Mutating a minibinder against a Xenorhabdus DUF2591 protein

The target is a DUF2591 domain-containing protein from Xenorhabdus.

Target sequence: MKLKTSELTGQALDWAVAKSIGLPAIVTPFGNLIIKGMEDYTPSTDWAQCGQLIDTYLIELNNHVTSENEVEHWATCMDEYIYGSTALEAACRIVVHVKLGDEIEIPDELVEGV

Starting minibinder: SLSFKQIVEALKKGEMTMSLEMFNATKDWVKEYSENLDVTEEEIKNIGDSVDKLIEVLDKIAKNL

A model of the two together, with the target as the first chain:
């Protein structure tokens, strides 16, 4: 299923990050995401895992409080930027964006649907 | 939702069971990804039709992750 990188969340985003950096991600028959040597790979929610990405790709993390008192997050890498609902989501999205582009093929099992 | 390790533990304890369809799909998955999962063809053949032997293979996979 093709999805926009700017709309990736959760396991789909984590999988896309793994693919972006060459980690061999496997979906189990039970719907789990596993990769080599595994602890769960969840950079979109794990600061330690995402910190390695931030350091490797020289990612800038930015935020802003809107006039409606909501926090916007975005990440910048190689003069590109992308928004996220959290700093980690933005950082993961920008890695996928700069490595794989604006659209990515996601296994249907990882896409939350009807 | 349960992690892969938690699912394997539930299977070992009998708290989760495997239908024939799920057994066959899981055995096919182990065979398909055997090199990535560090599982030999001999180990796959030794599963045969035994749910318990498949669970032992899944347990080794989970522990090597």
């Amino acid at each position: 299923m093709k999805l926009k990188t700017s709309e990736l969340t959760g396991q789909a985003l984590d999988w896309a990050v793994a693919k972006s950096i060459g980690l061999p991600a496997i979906v189990t028959p039970f719907g789990n995401l596993i990769i080599k040597g595994m602890e769960d790979y969840t950079p979109s929610t794990d600061w330690a895992q995402c910190g390695q990405l931030i350091d490797t790709y020289l990612i800038e993390l930015n935020n802003h409080v809107t006039s409606e008192n909501e926090v916007e997050h975005w990440a910048t890498c190689m003069d590109e930027y992308i928004y996220g609902s959290t700093a980690l989501e933005a950082a993961c999205r920008i890695v996928v964006h700069v490595k794989l582009g604006d659209e990515i093929e996601i296994p249907d099992e990882l896409v939350e649907g009807v | 939702s349960l992690s892969f390790k938690q699912i394997v533990e539930a299977l070992k304890k009998g708290e989760m069971t495997m239908s024939l369809e799920m057994f066959n799909a899981t055995k096919d998955w182990v065979k398909e990804y055997s090199e990535n999962l560090d599982v030999t063809e001999e180990e796959i053949k030794n599963i045969g039709d035994s749910v318990d032997k498949l669970i032992e293979v899944l347990d080794k996979i989970a522990k090597n992750l």

Every structure and binding outcome here comes from prediction rather than measurement.

The first variant is L2F, and predicted binding is essentially unchanged. Binder residue 2 sits in the N-terminal loop and hydrogen-bonds to target N32 through its backbone, which phenylalanine does just as leucine did. The starting design remains the running best.

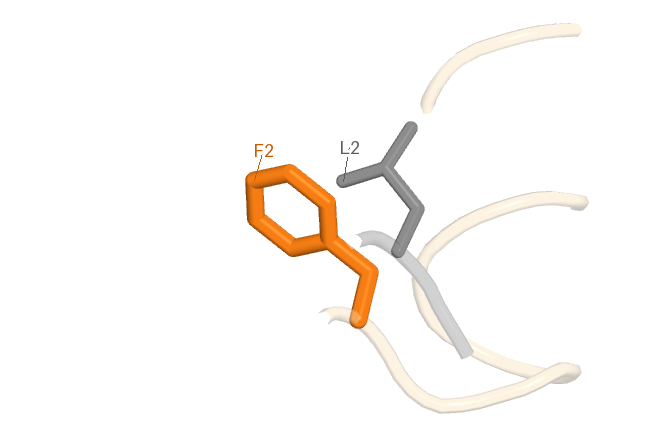
L2F, with no target residue near enough to draw; close-ups show the old side chain in gray, the new one in orange and target residues in blue. The close-ups each come from a single predicted structure, whose polar contacts are dashed; the text goes by what most predictions agree on, which may be fewer bonds.

L65F, at the binder's C-terminus, is a better predicted binder. The leucine reached only target I34. Phenylalanine also lies against target I35 and K36, and its backbone hydrogen-bonds to that of target G37. The broad ring probably covers more of this loop and helps settle the chain end. This variant becomes the running best.

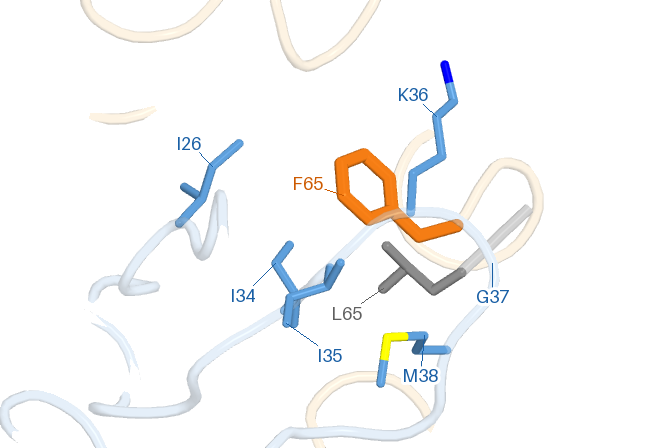
L65F with target I26, I34, I35, K36, G37 and M38.

With L2R/A25T/N64M, predicted affinity is lower. Binder R2 keeps the backbone bond to target N32, T25 in helix 2 grazes target P29 as the alanine did, and M64 in helix 4 makes firmer contact with target K36. These contacts don't explain the drop, and the variant is discarded.

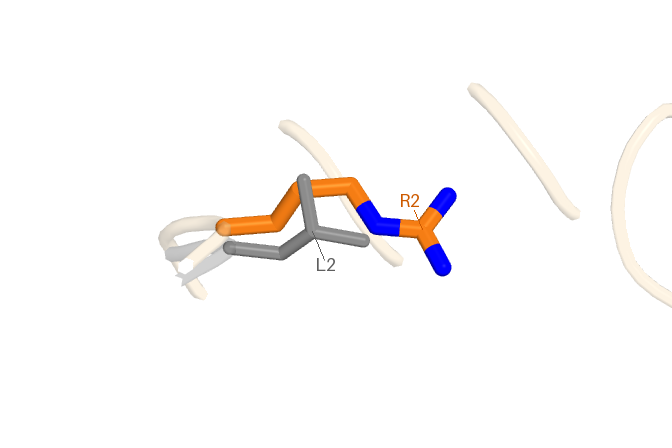
L2R, with no target residue close enough to be shown.

L2V/F4G/L37V is a far poorer predicted binder, with no reliable placement on the target. Binder F4, in helix 1, had rested against target T28, F30, N32 and I34, with a backbone hydrogen bond to target D40. Glycine removes the ring and tends to destabilize helices. That makes it the likeliest cause, though the two valines are not tested separately.

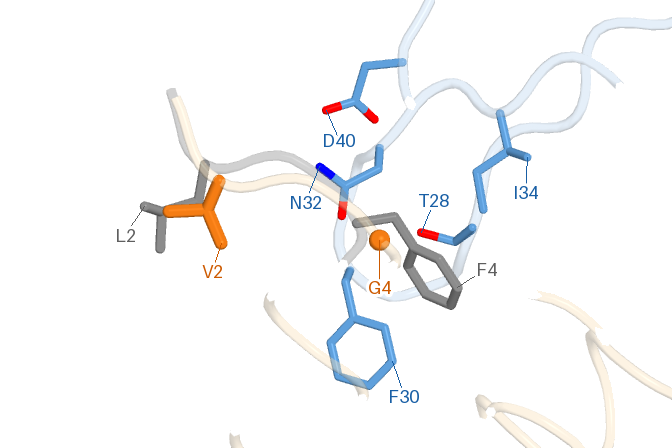
F4G and L2V with target T28, F30, N32, I34 and D40.

Predicted binding is sharply reduced by S3Y/F4T/M22V, and again the complex cannot be modelled with confidence. Binder S3 had touched target D40, and M22 in helix 2 had leaned on target F30. Short, branched side chains at 4 and 22 plausibly leave F30 poorly covered, but the blame can't be divided among the three mutations.

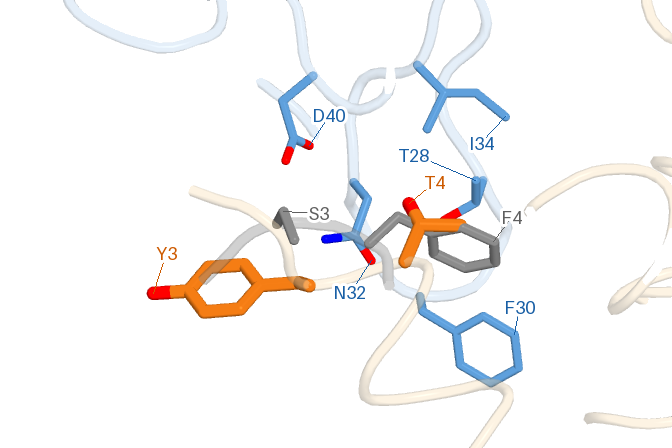
F4T and S3Y with target T28, F30, N32, I34 and D40.

The modelled interface deteriorates with W29F/F65L. In binder helix 2, F29 still meets target I26, T28 and P29, but it lacks the indole NH that lets tryptophan hydrogen-bond to the backbone of target V27. Binder L65 falls back to touching only target I34. Binder T26 also loses target P29, and binder N36 loses target I26. Since F65L undoes an earlier gain, the cost of W29F itself is unknown.

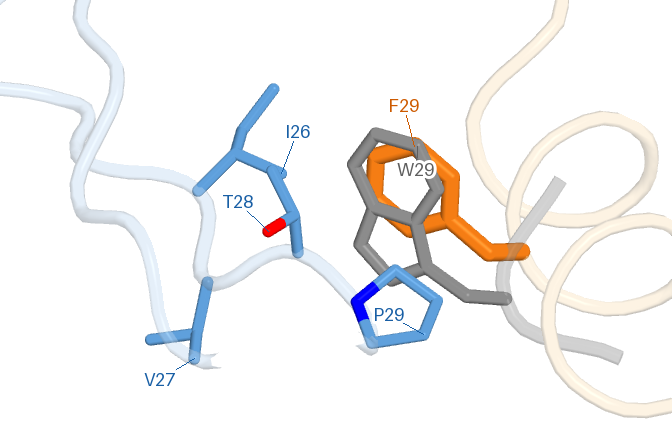
W29F with target I26, V27, T28 and P29.

F4L on its own makes predicted affinity much lower. Leucine still reaches target F30 and I34, but the contacts with target T28 and N32 and the backbone bond to D40 are gone. A new contact between binder L58 and target F30 doesn't compensate. Hydrophobicity alone seems insufficient here, and the site probably needs the width and flat face of a ring.

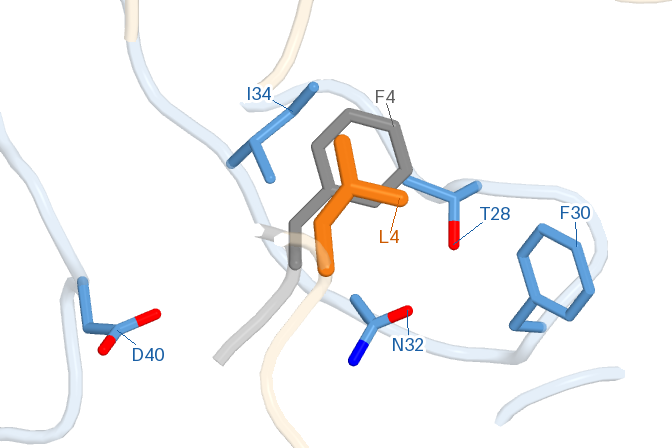
F4L with target T28, F30, N32, I34 and D40.

For L20P/E35D, predicted binding is improved. Both positions are in binder helix 2, and neither has a lasting contact with the target before or after, so the contacts offer no explanation. Proline is often comfortable near the start of a helix and might steady this one, but that is a guess. Both mutations join L65F in the running best.

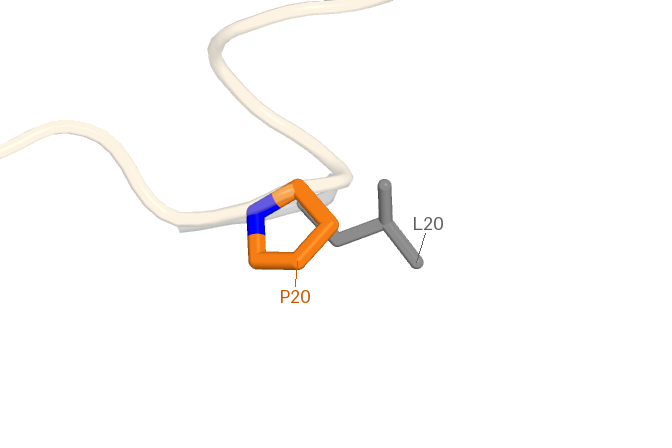
L20P, with no target residue within drawing range.

F4Y is a poorer predicted binder. Tyrosine keeps the contacts with target T28, F30, N32 and I34 and the backbone bond to D40, while binder L58 picks up target F30. No lost contact accounts for the result. Perhaps the hydroxyl is awkward to accommodate or costly to strip of water. The running best keeps F4.

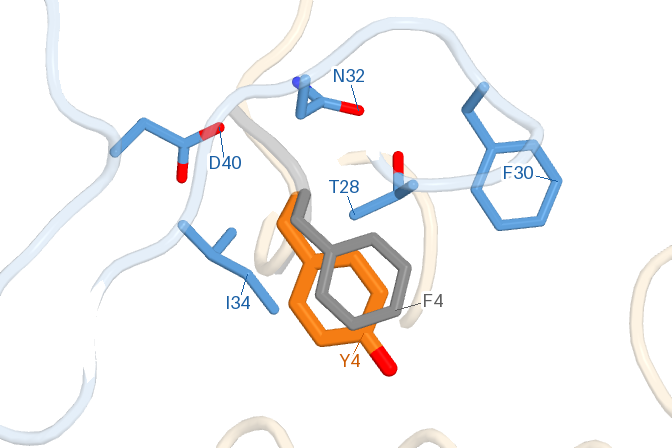
F4Y with target T28, F30, N32, I34 and D40.

With F4L/F65A, predicted affinity falls steeply, and no dependable binding arrangement emerges. In the running best, binder F65 touches target I26 as well as I34, I35 and K36. Alanine has little to offer that surface, and F4L was already very costly alone, so the pair probably weakens two anchors at once.

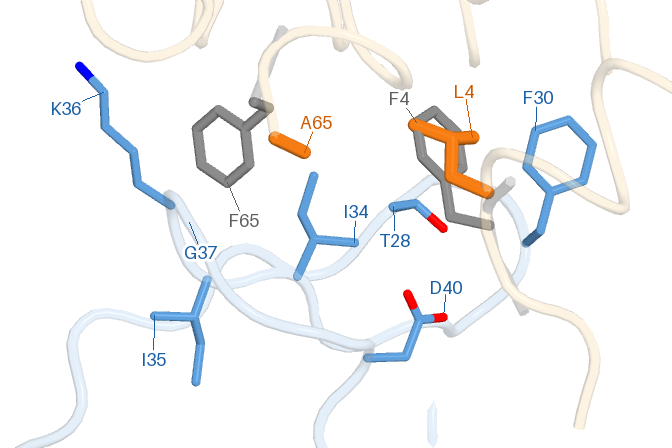
F65A and F4L, with the variant laid onto the earlier design's pose, beside target T28, F30, I34, I35, K36, G37 and D40.

The modelled interface deteriorates badly with F65H. Histidine touches only target G37, giving up target I26, I34, I35 and K36 along with the backbone hydrogen bond. It is aromatic, but also smaller and much more polar than phenylalanine, which likely suits a surface rich in isoleucine poorly.

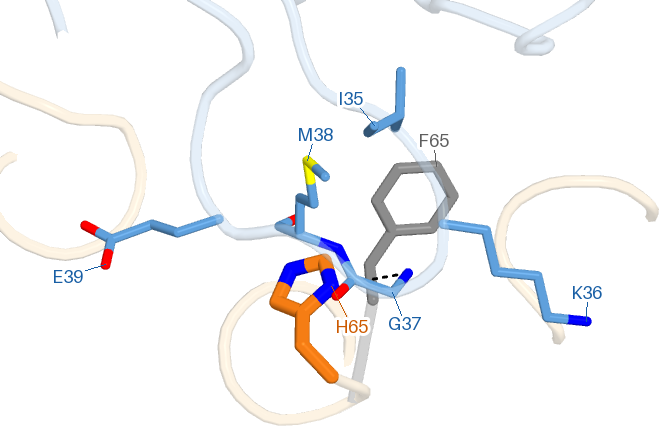
F65H, with the old binder laid onto the new pose, beside target I35, K36, G37, M38 and E39.

I7M/F65D is also a much poorer predicted binder. M7 in binder helix 1 keeps the isoleucine's contact with target F30, but D65 makes no persistent contact at all. Binder M22 now meets target P29, and binder L37 and I61 meet target M38, suggesting a shifted fit. A carboxylate is probably unwelcome on the nonpolar patch, with target E39 and D40 nearby, although I7M may contribute.

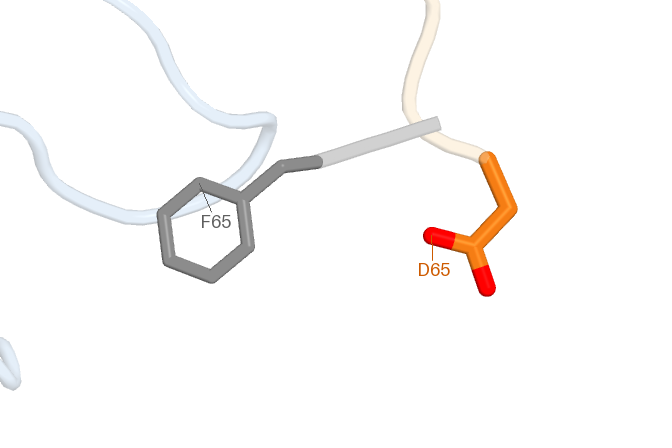
F65D, with the old binder laid onto the new pose and no target residue near enough to draw.

F4Y/M18Y/M22F lowers predicted affinity. Binder Y4 holds the same contacts as F4, and Y18, in a loop, only skims target F30 as the methionine did. Binder F22 covers target P29 as well as F30, and binder L11 gains F30. Meanwhile, binder F65 loses target I26 and its backbone bond to G37. Extra bulk around F30 may tilt the binder, but F4Y was unfavorable alone, so the other two mutations are hard to judge.

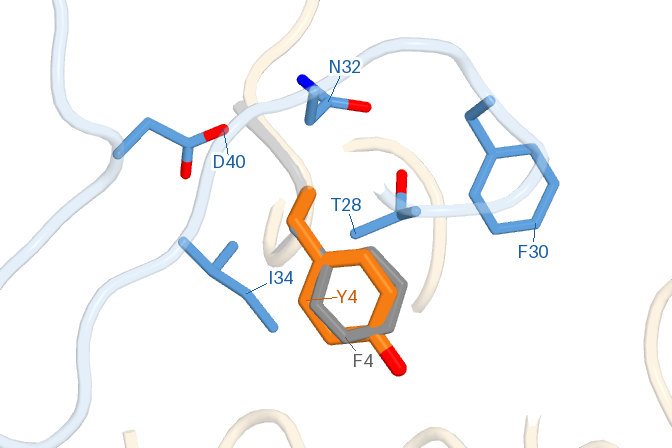
F4Y with target T28, F30, N32, I34 and D40.

Predicted binding is reduced with F65G. With no side chain, the binder's last residue merely brushes target G37 and M38, and the phenylalanine's contacts and backbone bond disappear. The penalty is smaller than for histidine, hinting that a poorly matched side chain can cost more here than an empty site.

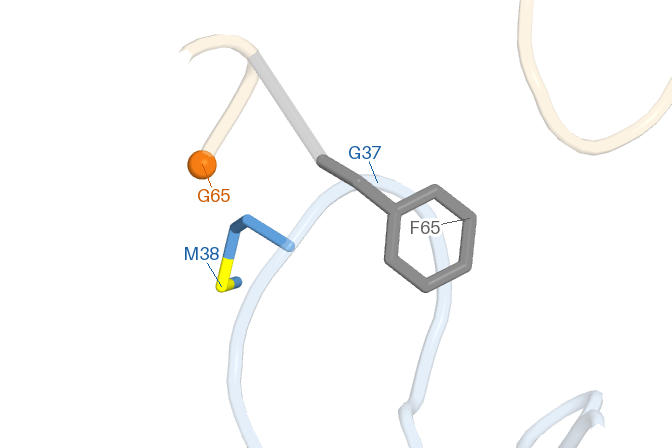
F65G, with the old binder laid onto the new pose, beside target G37 and M38.

S3H/F65Q gives a far lower predicted affinity. Binder H3 sits against target D40, where the serine now makes only glancing contact with N32 and D40. Binder Q65, however, touches just target G37. The resemblance to F65H suggests that losing the nonpolar contact at 65 is the main problem.

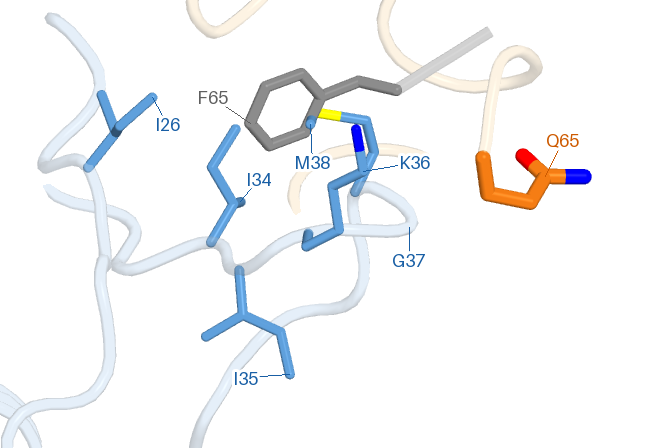
F65Q with target I26, I34, I35, K36, G37 and M38.

With F4L/N36E/F65L, the modelled interface deteriorates severely. Binder L4 has only faint contact with target F30 and N32, and L65 retains just target I34. Binder E36, in helix 2, touches target I26 as the asparagine did. New contacts from binder K5 to target E39 and binder L58 to target F30 don't rescue it. Both leucines fared worse than phenylalanine in single mutations, so this says little about N36E.

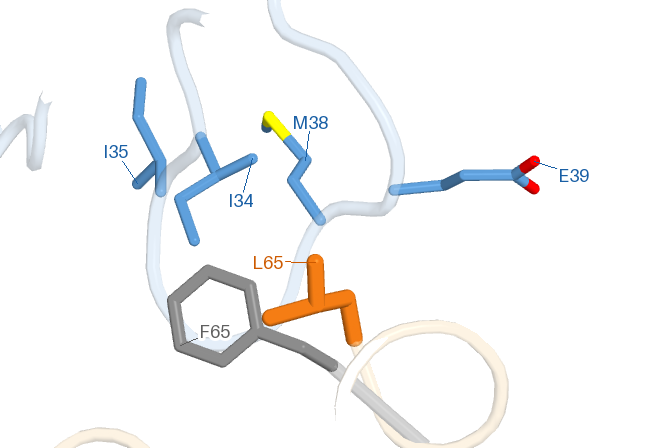
F65L, with the old binder laid onto the new pose, beside target I34, I35, M38 and E39.

S3R/L37F/F65Q is a poorer predicted binder. Binder R3 contacts target D40, and F37 in helix 2 presses against target I26 and I34, which the leucine scarcely reached. Binder Q65 touches target I34 and M38 and hydrogen-bonds to the M38 backbone and to D40, but loses target I26, I35, K36 and G37. The loss is milder than with S3H/F65Q, so R3, F37 or the new bonds may partly make up for the missing ring.

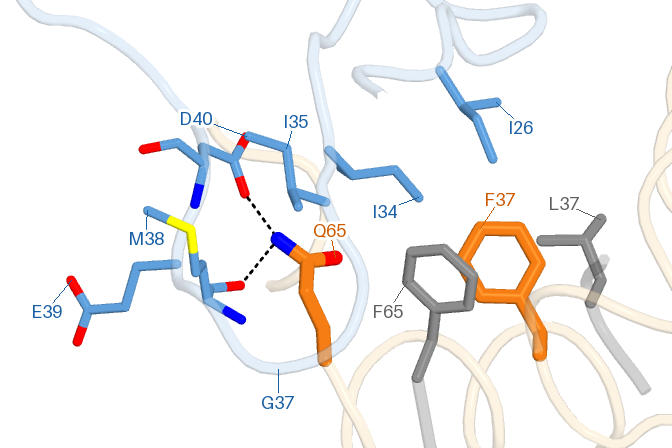
F65Q and L37F with target I26, I34, I35, G37, M38, E39 and D40.

Predicted affinity is higher with D28N/Y33F/L37F, all in binder helix 2. N28, like the aspartate, has no regular target contact. F33 keeps the tyrosine's contact with target I26 while shedding the hydroxyl. F37 again fills in against target I26 and I34, this time with binder F65 still present. Fuller nonpolar cover of those isoleucines is a reasonable explanation, but no mutation is isolated. All three enter the running best.

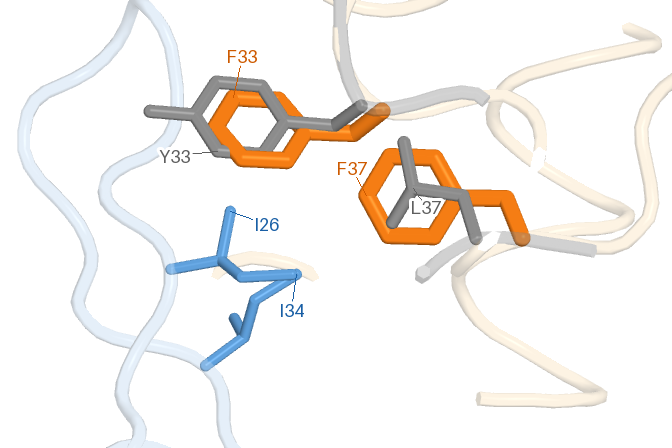
L37F and Y33F with target I26 and I34.

L11I leaves predicted binding about the same. In binder helix 1, the isoleucine sits more firmly against target F30 than the leucine did. Binder F4, I7 and M22 already contact that ring, so a further contact may add little. The running best keeps L11.

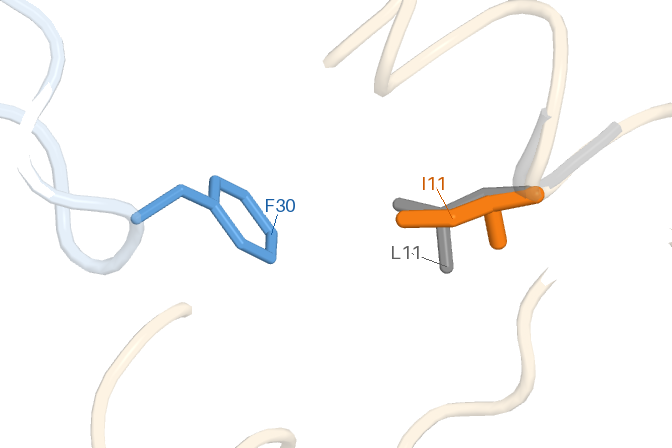
L11I with target F30.

The best design overall is therefore L20P/D28N/Y33F/E35D/L37F/L65F. It is a far better predicted binder than the start, and its interface is modelled with confidence.

Final minibinder: SLSFKQIVEALKKGEMTMSPEMFNATKNWVKEFSDNFDVTEEEIKNIGDSVDKLIEVLDKIAKNF

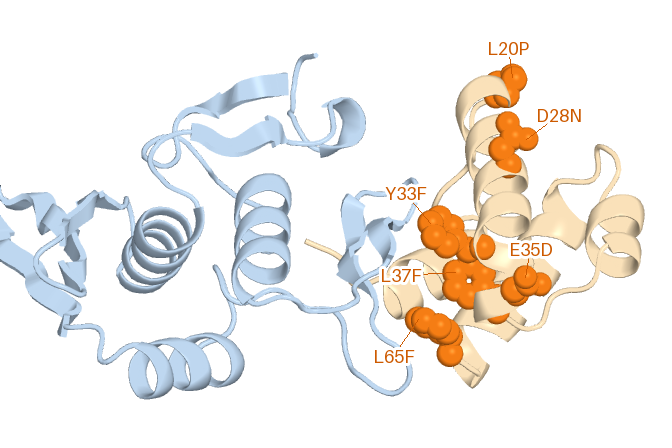
The whole final complex, with the target pale blue, the binder pale orange and the side chains that differ from the start as orange spheres.

For this target, the predictions favor broad nonpolar cover of the strands and loops from I26 to G37, anchored by phenylalanines at binder positions 4 and 65. F4 spans target T28, F30, N32 and I34, with a backbone bond to D40. F65 spans target I26, I34, I35 and K36, with a backbone bond to G37. Every variant that replaces either phenylalanine is a poorer predicted binder.

Binder helix 2 supplies most of the rest. W29 lies across target I26, T28, P29 and I34 and hydrogen-bonds to the V27 backbone, making tryptophan the cautious choice. Phenylalanines at binder 33 and 37 appear to suit the target's isoleucines, though their support comes from a combined variant. Binder I7 and M22 give target F30 nonpolar neighbors, while binder T26 and N36 touch target P29 and I26 respectively. Binder position 2 contributes through its backbone and accepts leucine or phenylalanine. P20 and D35 are favored as a pair, for reasons the contacts don't reveal.

The predictions argue against shrinking either anchor, adding a hydroxyl at binder position 4, or putting a polar or charged side chain at 65. Extra contacts at the edges, even new hydrogen bonds, never fully repay the loss of one of those rings in these models.